The target is PTS cellobiose transporter subunit IIA, a bacterial protein.

Target sequence: MDMEMIVMKLVVSAGNARSTAIEALRAAKNGEFDLAEEQMEDADRTILEAHEIQTEMIQNELNGNKVEVGLLMVHAQDHLMNAMTVMDLCKEMIDILRKNMVS

Starting nanobody sequence: QVQLVESGGGSVQPGGSLRLSCVVSGYTSGILARGWFRQVPGKGLEWVSGINWKKGRAYYADSVKGRFTISQDNAKNTVYLQMNSLKPEDTAMYYCAALVIDEELGSAYIYWGKGTQVTVSS

The predicted pose of the binder on its target:
Amino acid sequence: MDMEMIVMKLVVSAGNARSTAIEALRAAKNGEFDLAEEQMEDADRTILEAHEIQTEMIQNELNGNKVEVGLLMVHAQDHLMNAMTVMDLCKEMIDILRKNMVS
Amino acid sequence: QVQLVESGGGSVQPGGSLRLSCVVSGYTSGILARGWFRQVPGKGLEWVSGINWKKGRAYYADSVKGRFTISQDNAKNTVYLQMNSLKPEDTAMYYCAALVIDEELGSAYIYWGKGTQVTVSS
């Protein structure tokens, strides 16, 4: 699979996971914690697919296979890291919201 | 600024065929790749097929290999998805997407169409 296809798939998966995590946070803000949990699980599944692509590319590089690394691939990695950061924050914020509504 | 408009969706019986079209307009010189994604309500986006703009190399998800063919006519700024031997599980909203370098933002971006519905049912 060529670089442009890999980048397209990574950016789409990262964006979808990020958006789903934000929707989960919104559900939690409305007290819908079961929906928020389901949506965070969906985001986790989506990001796992992007992680598998990234891991496979790293393994190929470590095995001495030529890997084209340019600004386009760096841009795709930025989207992935951004999505993962947003997901981590959404998880913490949902936990905070759940604990406050129990008290 | 890039705009994508899908067409060609509709209802067919299992085993039928449809051809989707996606016309790209606006800033087209930065296009790197085009592709099709699909979404069933309540599920995430699934990559279906993609084509490298310059090389013309096509790629397919395993679930559609041998049944779907992606092609492009760069003179018309159009990408096609020929869908043969359609199954009920192919029912989804189909989105055209383009990966584009945006020199003003110094980044690459995905532009999306609004989608076209494909329904496969007896």

All structures and binding effects here are computed, not measured, and may be mistaken.

## Design 1

Modeling suggests that, upon p.Arg34Tyr/p.Tyr109Ala/p.Ile110Glu, the binder gains affinity for the target. In CDR3, Ile110 lies against target Met8, Val11 and Val12, whereas Glu110 keeps Val11 and both touches and hydrogen-bonds to target His75. Binder Tyr34 and Ala109 make only marginal contact, while framework Leu45 newly engages target Val12 and Asn16. The bond to histidine plausibly helps, although no substitution is tested alone. This design becomes the template.

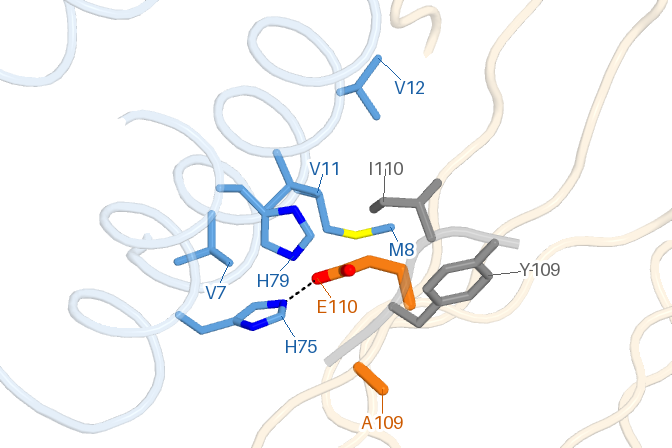
Substitutions p.Ile110Glu/p.Tyr109Ala near target Val11, His75 and His79, with old side chains gray, new ones orange and target residues blue. In every panel, a dashed line is a polar contact in that particular model; the text goes by what most predictions agree on, which may be fewer bonds.

## Design 2

The p.Gly35Arg/p.Gly50Asn/p.Ile101Arg variant is assessed here, and its predicted binding is far weaker than the template's. Binder Gly35 and Gly50 graze target Met8 and Met5, respectively, and CDR3 Ile101 rests on target Leu71. The variant cannot be placed reliably, so its contacts are unknown. Larger polar side chains may suit these nonpolar neighbors poorly.

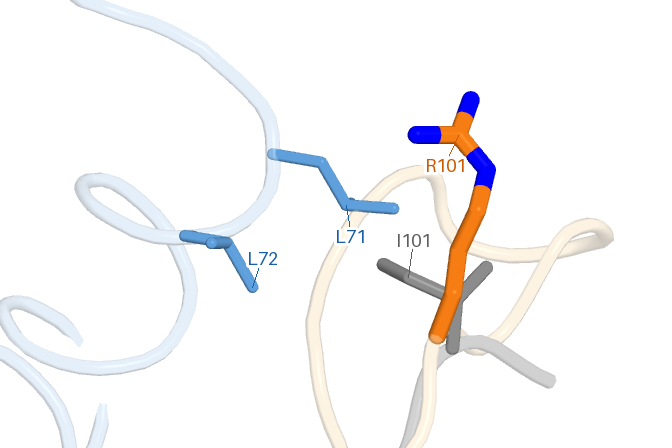
Substitution p.Ile101Arg, laid onto the template's pose, beside target Leu71 and Leu72.

## Design 3

Compared with the template, the binder carrying p.Leu32Ile/p.Ala97Lys shows a large loss of predicted affinity. In CDR1, Ile32 preserves leucine's contacts with target Glu4 and Leu72. At the base of CDR3, Ala97 scarcely reaches target Met8, but Lys97 presses against Met8 and Val12. A charge on this hydrophobic patch seems the likelier cause, though the two effects are not separated.

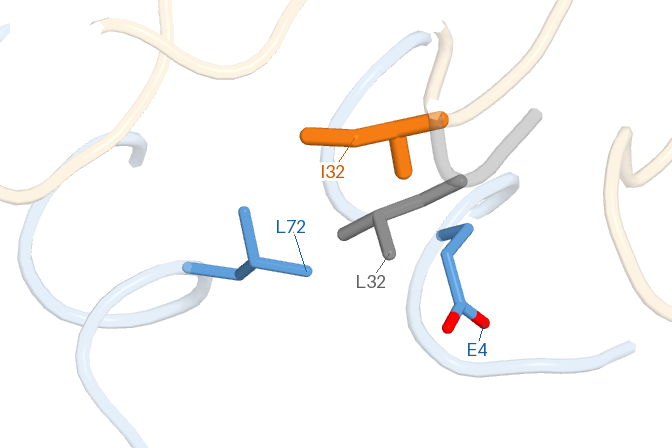
Substitution p.Leu32Ile beside target Glu4 and Leu72.

## Design 4

Modeling suggests that p.Ala97Trp/p.Ala108Gln/p.Glu110Trp costs the binder much of its affinity. In the template's CDR3, both the Ala108 backbone and Glu110 hydrogen-bond to target His75. No dependable structure emerges for the variant complex. It lacks the carboxylate at position 110, and two tryptophans may overcrowd the loop's contact surface.

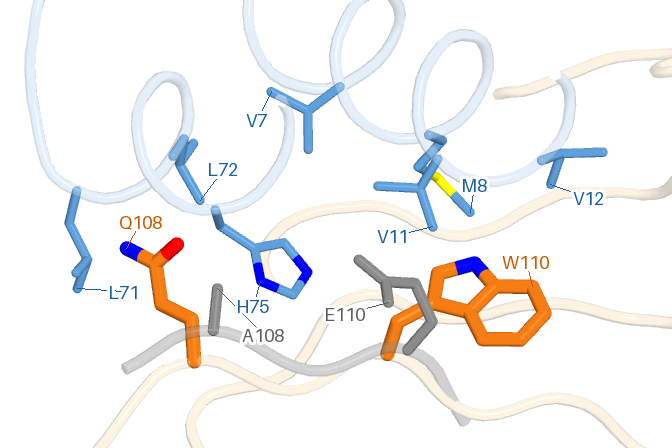
Substitutions p.Glu110Trp/p.Ala108Gln, laid onto the template's pose, near target Val11, Leu72 and His75.

## Design 5

For the p.Gly50Pro/p.Tyr59Phe variant, computed binding is far weaker than that of the template. In CDR2, Tyr59 covers target Met1, Asp2 and Met5 and hydrogen-bonds to Asp2, including its backbone. Phenylalanine lacks the hydroxyl for such bonds, and proline could distort the strand at position 50. Both explanations are tentative because the variant's placement is uncertain.

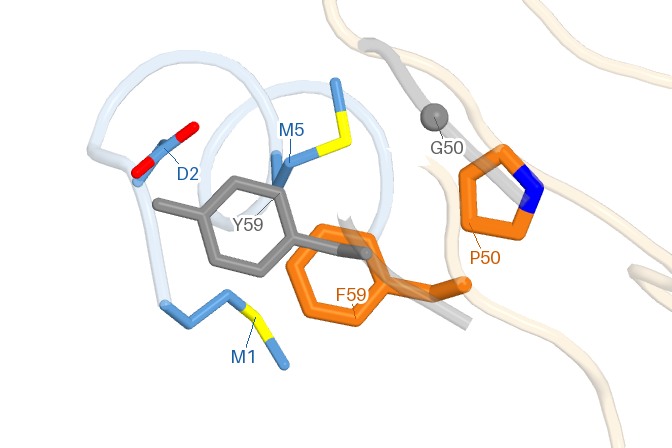
Substitutions p.Tyr59Phe/p.Gly50Pro near target Met1, Asp2 and Met5.

## Design 6

Relative to the template, the binder carrying p.Ala33Phe/p.Ala98Phe/p.Ala109Gln shows a steep drop in predicted affinity. CDR1 Ala33 contacts target Glu4, and Phe33 extends to Met5 and Met8 as well. In CDR3, Phe98 loses alanine's faint contact with target Met8, and Gln109 stays peripheral. The contacts do not explain the drop, although the added rings might strain the binder's own packing.

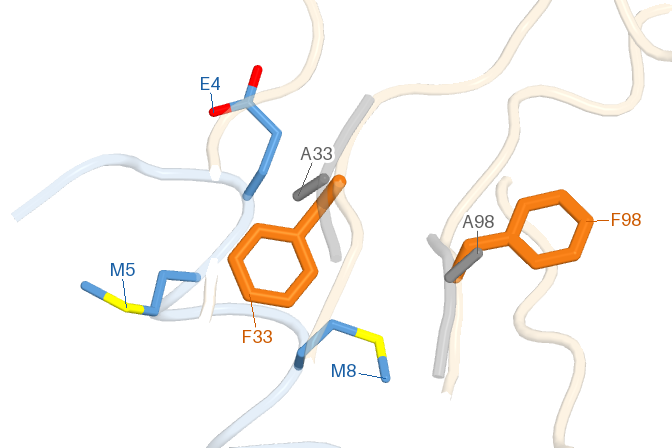
Substitutions p.Ala33Phe/p.Ala98Phe near target Glu4, Met5 and Met8.

## Design 7

Upon p.Asn52Phe/p.Gly106Asn, modeling suggests a large loss of affinity. CDR2 Asn52 hydrogen-bonds to target Asp2 and Glu4, while CDR3 Gly106 only brushes target Leu71. The variant has no reliable bound arrangement. A phenyl ring cannot replace an amide as a donor to two acidic residues, which may contribute to the loss.

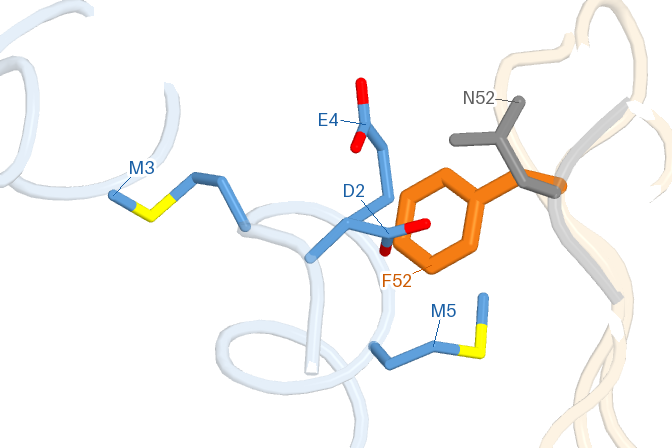
Substitution p.Asn52Phe, laid onto the template's pose, near target Asp2, Glu4 and Met5.

## Design 8

The p.Tyr34Gly/p.Asn52Leu/p.Glu110Leu variant is assessed next, and its modeled binding is far weaker than the template's. Binder position 34 remains marginal. Leu52 touches target Asp2 and Glu4 without asparagine's hydrogen bonds, and Leu110 exchanges the bond to target His75 for contact with Met8. Losing polar partners at two sites probably outweighs a new salt bridge between binder Arg57 and target Asp2.

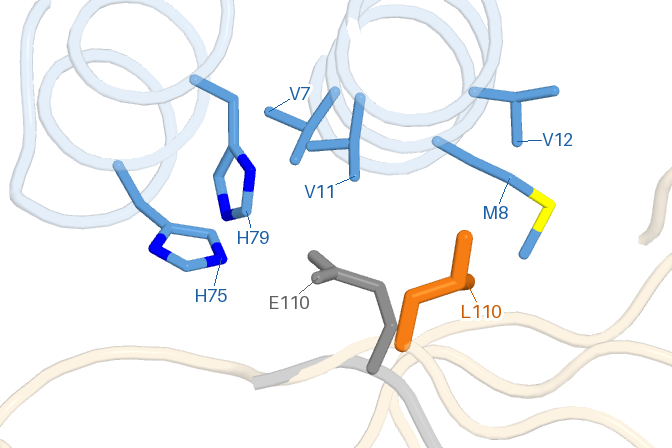
Substitution p.Glu110Leu near target Met8, Val11 and His75.

## Design 9

Against the template, the binder carrying p.Ala33Ser/p.Gly50Leu shows a large loss of computed affinity. Ser33 keeps the CDR1 contact with target Glu4. In CDR2, Leu50 reaches target Met8, whereas glycine only skims Met5. Binder Trp47 and Tyr59 both lose target Met1, suggesting that the added bulk displaces the start of the target chain.

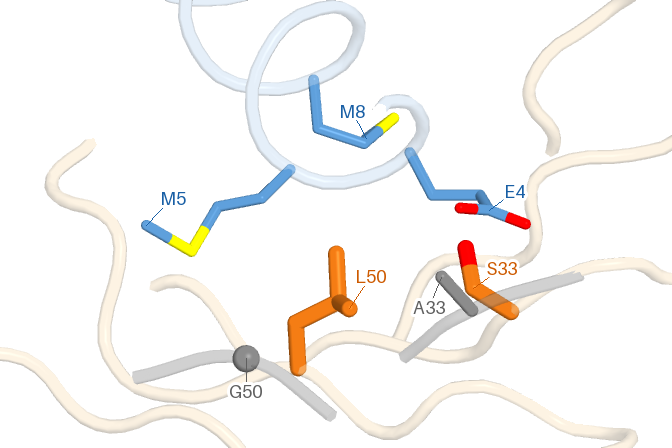
Substitutions p.Ala33Ser/p.Gly50Leu near target Glu4, Met5 and Met8.

## Design 10

Modeling suggests that, upon p.Ser29Asp/p.Leu32Ser/p.Ala109Gly, the binder retains about the same affinity. In CDR1, position 29 has no lasting target contact in either form, and Ser32 largely gives up leucine's packing against target Glu4 and Leu72. Binder position 109 stays peripheral, while Ala108 gains target Leu71 and Leu72. Leu32 thus appears dispensable, though gains elsewhere may compensate. The template is unchanged.

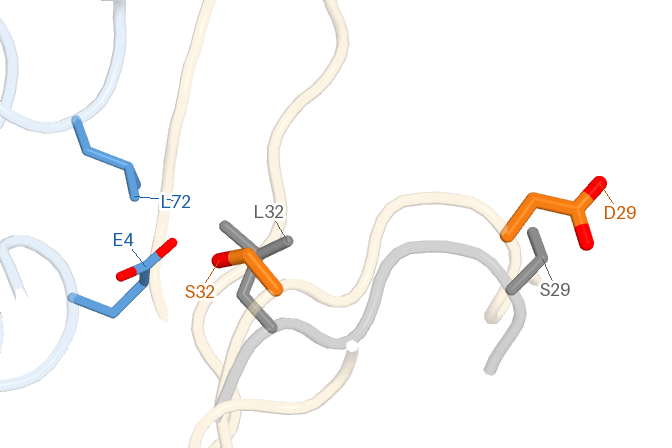
Substitutions p.Leu32Ser/p.Ser29Asp with target Glu4 and Leu72.

## Design 11

For the p.Tyr59Leu/p.Ala98Pro variant, predicted binding is much weaker than the template's. Leucine removes the CDR2 ring and hydroxyl that engage target Met1, Asp2 and Met5. Ala98 hardly contacts target Met8, but proline there could disturb the strand leading into CDR3. The modeled complex is too uncertain to distinguish these possibilities.

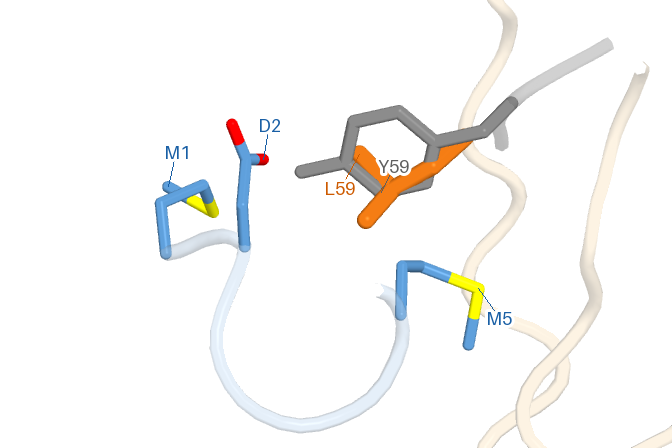
Substitution p.Tyr59Leu near target Met1, Asp2 and Met5.

## Design 12

Compared with the template, the binder carrying p.Asn52Ile/p.Ala109Gln/p.Glu110Leu shows a large loss of expected affinity. Ile52 lies against target Asp2, Glu4 and Met5, Leu110 against target Met8 and Val11, and Gln109 makes no stable contact. As in design 8, the hydrogen bonds from binder positions 52 and 110 disappear, and nonpolar packing seems a poor replacement.

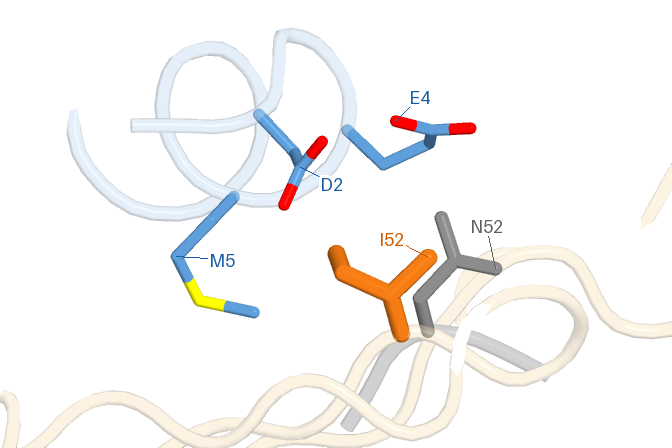
Substitution p.Asn52Ile near target Asp2, Glu4 and Met5.

## Design 13

Modeling suggests that p.Ala33Asn/p.Tyr59Trp/p.Ala97Trp sharply lowers affinity. In the template, these positions sit by target Glu4, Asp2 and Met8, respectively. All three side chains grow, and tryptophan cannot reproduce the geometry of tyrosine's hydroxyl. Crowding and lost hydrogen bonds are plausible, but there is no trustworthy pose to check them against.

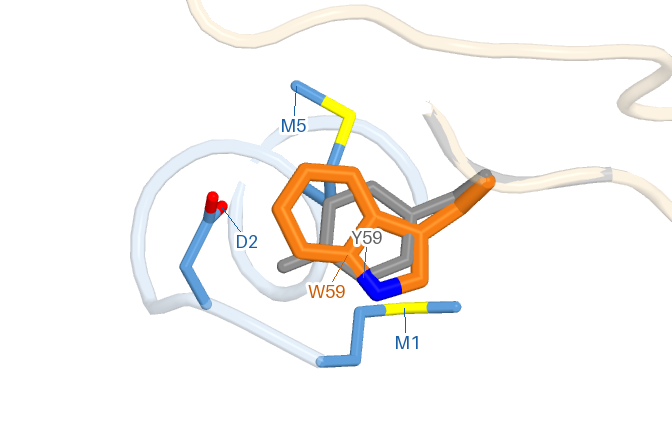
Substitution p.Tyr59Trp, laid onto the template's pose, near target Met1, Asp2 and Met5.

## Design 14

The p.Gly50Met/p.Ala108Leu/p.Glu110Leu variant is assessed here, and its computed binding is weaker than the template's. Met50 meets target Met5 and Met8, Leu108 meets target Leu72 and His75, and Leu110 covers target Met8, Val11 and Val12. However, both CDR3 hydrogen bonds to His75 vanish, and framework Phe37 loses Met8. The added hydrophobic contact apparently does not repay these losses.

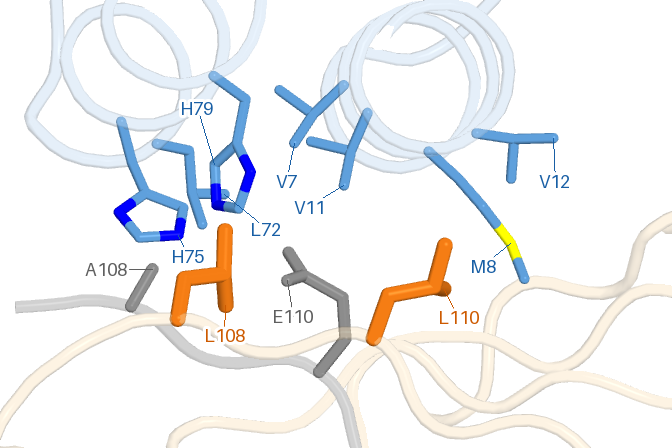
Substitutions p.Glu110Leu/p.Ala108Leu near target Met8, Val11, Leu72 and His75.

## Design 15

Relative to the template, the binder carrying p.Leu32Arg/p.Gly106Glu shows a gain in predicted affinity. In CDR1, Arg32 gives up leucine's packing against target Glu4 and Leu72 and only grazes Glu4. In CDR3, Glu106 rests against target Leu71, which glycine scarcely reaches. This packing may help, as may a positive charge near acidic Glu4, but no new salt bridge appears and neither substitution is isolated. This design becomes the template.

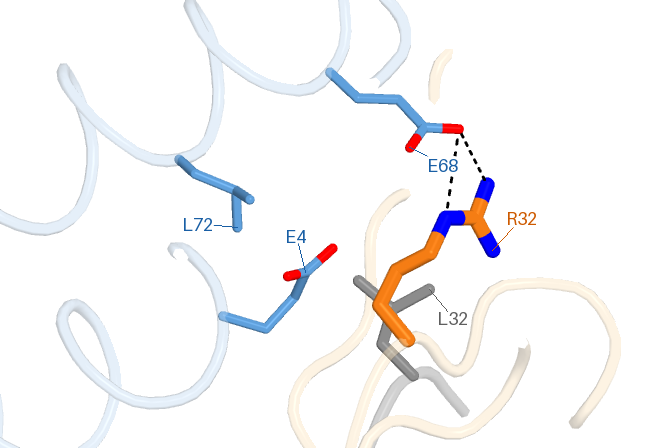
Substitution p.Leu32Arg near target Glu4, Glu68 and Leu72.

## Design 16

Upon p.Gly50Leu/p.Glu103Tyr/p.Glu110Ile, modeling suggests that the binder loses much of its affinity. Leu50 contacts target Met5, Met8 and Lys9, while binder Trp47 again loses target Met1. CDR3 Tyr103 hydrogen-bonds to target Glu68 from a previously unengaged position, and Ile110 regains target Met8 but forfeits the His75 bond. Bulk at position 50 and that missing bond may outweigh the additions.

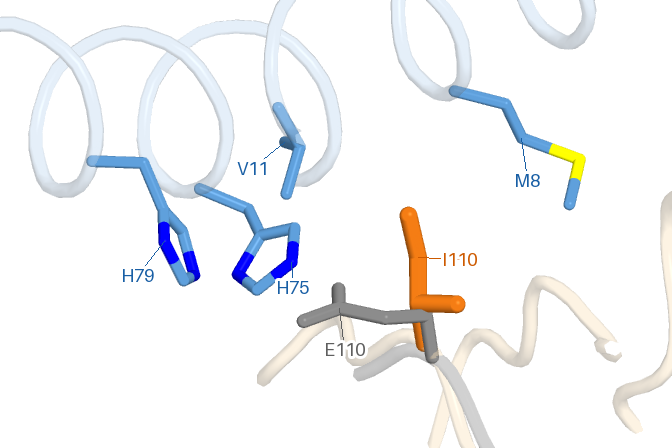
Substitution p.Glu110Ile near target Met8, Val11 and His75.

## Design 17

For the p.Asn52Asp/p.Ile101Asn variant, modeled binding is weaker than the template's. Asp52 loses the CDR2 hydrogen bonds to target Asp2 and Glu4 and brings a negative charge close to Asp2. CDR3 Asn101 keeps isoleucine's contact with target Leu72 and adds Leu71. Repulsion is a likely cause, although a polar amide against two leucines may also be unfavorable.

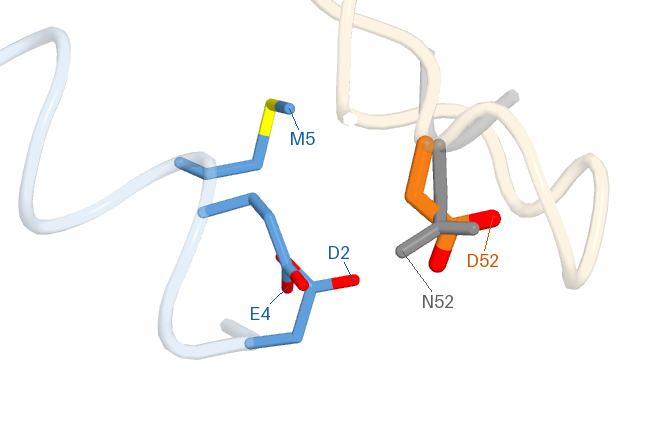
Substitution p.Asn52Asp near target Asp2, Glu4 and Met5.

## Design 18

Against the template, the binder carrying p.Leu99Pro/p.Ile101Leu shows a large loss of predicted affinity. CDR3 Leu99 spans target Glu4, Val7, Met8 and Leu72, whereas Pro99 retains only Met8. Leu101 keeps target Leu72 and adds Leu71. Since that exchange is conservative, the shorter reach and constrained backbone of proline are the more probable cause.

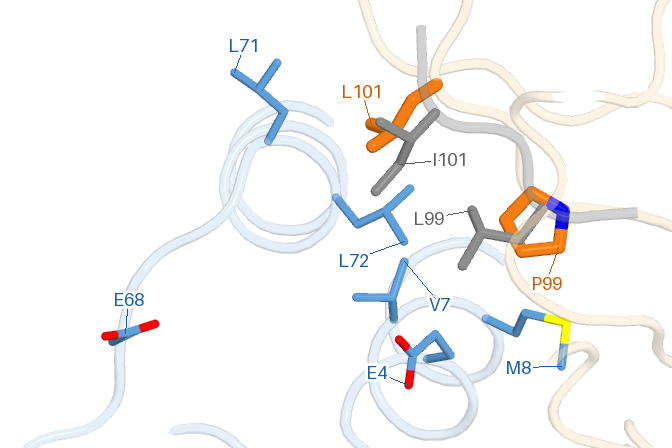
Substitutions p.Leu99Pro/p.Ile101Leu near target Val7, Met8, Leu71 and Leu72.

## Design 19

Modeling suggests that p.Gly50Glu/p.Ala109Leu greatly reduces affinity. Unlike glycine, CDR2 Glu50 presses on target Met5 and Met8 and hydrogen-bonds to the Met5 backbone, but binder Trp47 and Tyr59 lose target Met1. Leu109, like alanine, only skims target His75. The pattern resembles design 9 and suggests crowding, perhaps compounded by burial of a charge.

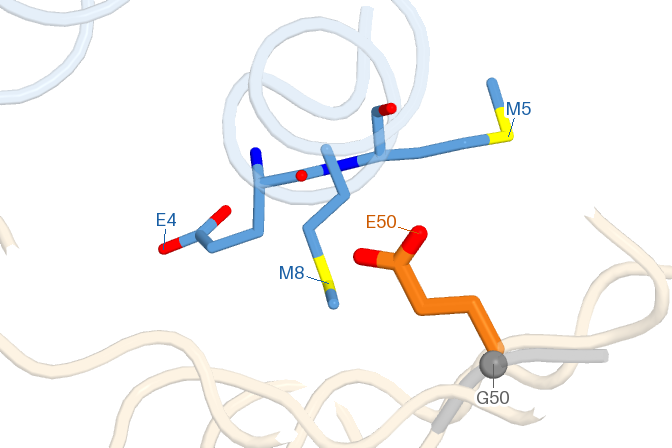
Substitution p.Gly50Glu near target Glu4, Met5 and Met8.

## What the predictions favor

Design 15 is the best overall, carrying p.Leu32Arg/p.Arg34Tyr/p.Gly106Glu/p.Tyr109Ala/p.Ile110Glu. Its predicted binding is far stronger than that of the starting nanobody, and its interface is modeled with moderate confidence.

Final sequence: QVQLVESGGGSVQPGGSLRLSCVVSGYTSGIRAYGWFRQVPGKGLEWVSGINWKKGRAYYADSVKGRFTISQDNAKNTVYLQMNSLKPEDTAMYYCAALVIDEELESAAEYWGKGTQVTVSS

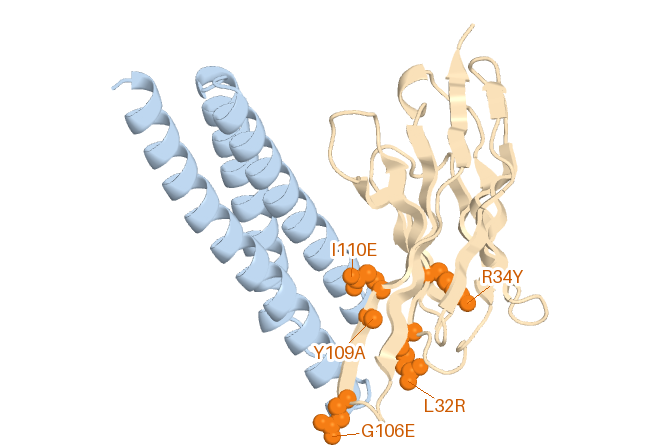
The final complex, with the target pale blue, the binder pale orange and side chains that differ from the start as orange spheres.

The predictions favor a hydrophobic center flanked by hydrogen bonds. Binder Leu99 and framework Phe37, Leu45 and Trp112 cover the helical patch formed by target Val7, Met8, Val12 and Leu72, while binder Ile101 and Glu106 meet target Leu72 and Leu71. On one flank, the target's acidic N-terminal region favors a neutral amide at binder position 52 and tyrosine at 59, with Trp47 against target Met1 and Lys9. On the other, target His75 favors glutamate at binder position 110 and the backbone bond from Ala108. Binder position 32 need not be hydrophobic.

Because substitutions always come in groups, these preferences are inferences. The predictions disfavor enlarging binder Gly50, Ala33 or Ala97, placing proline at 98 or 99, introducing an acid at 52, and trading the flanking hydrogen bonds for more hydrophobic contact.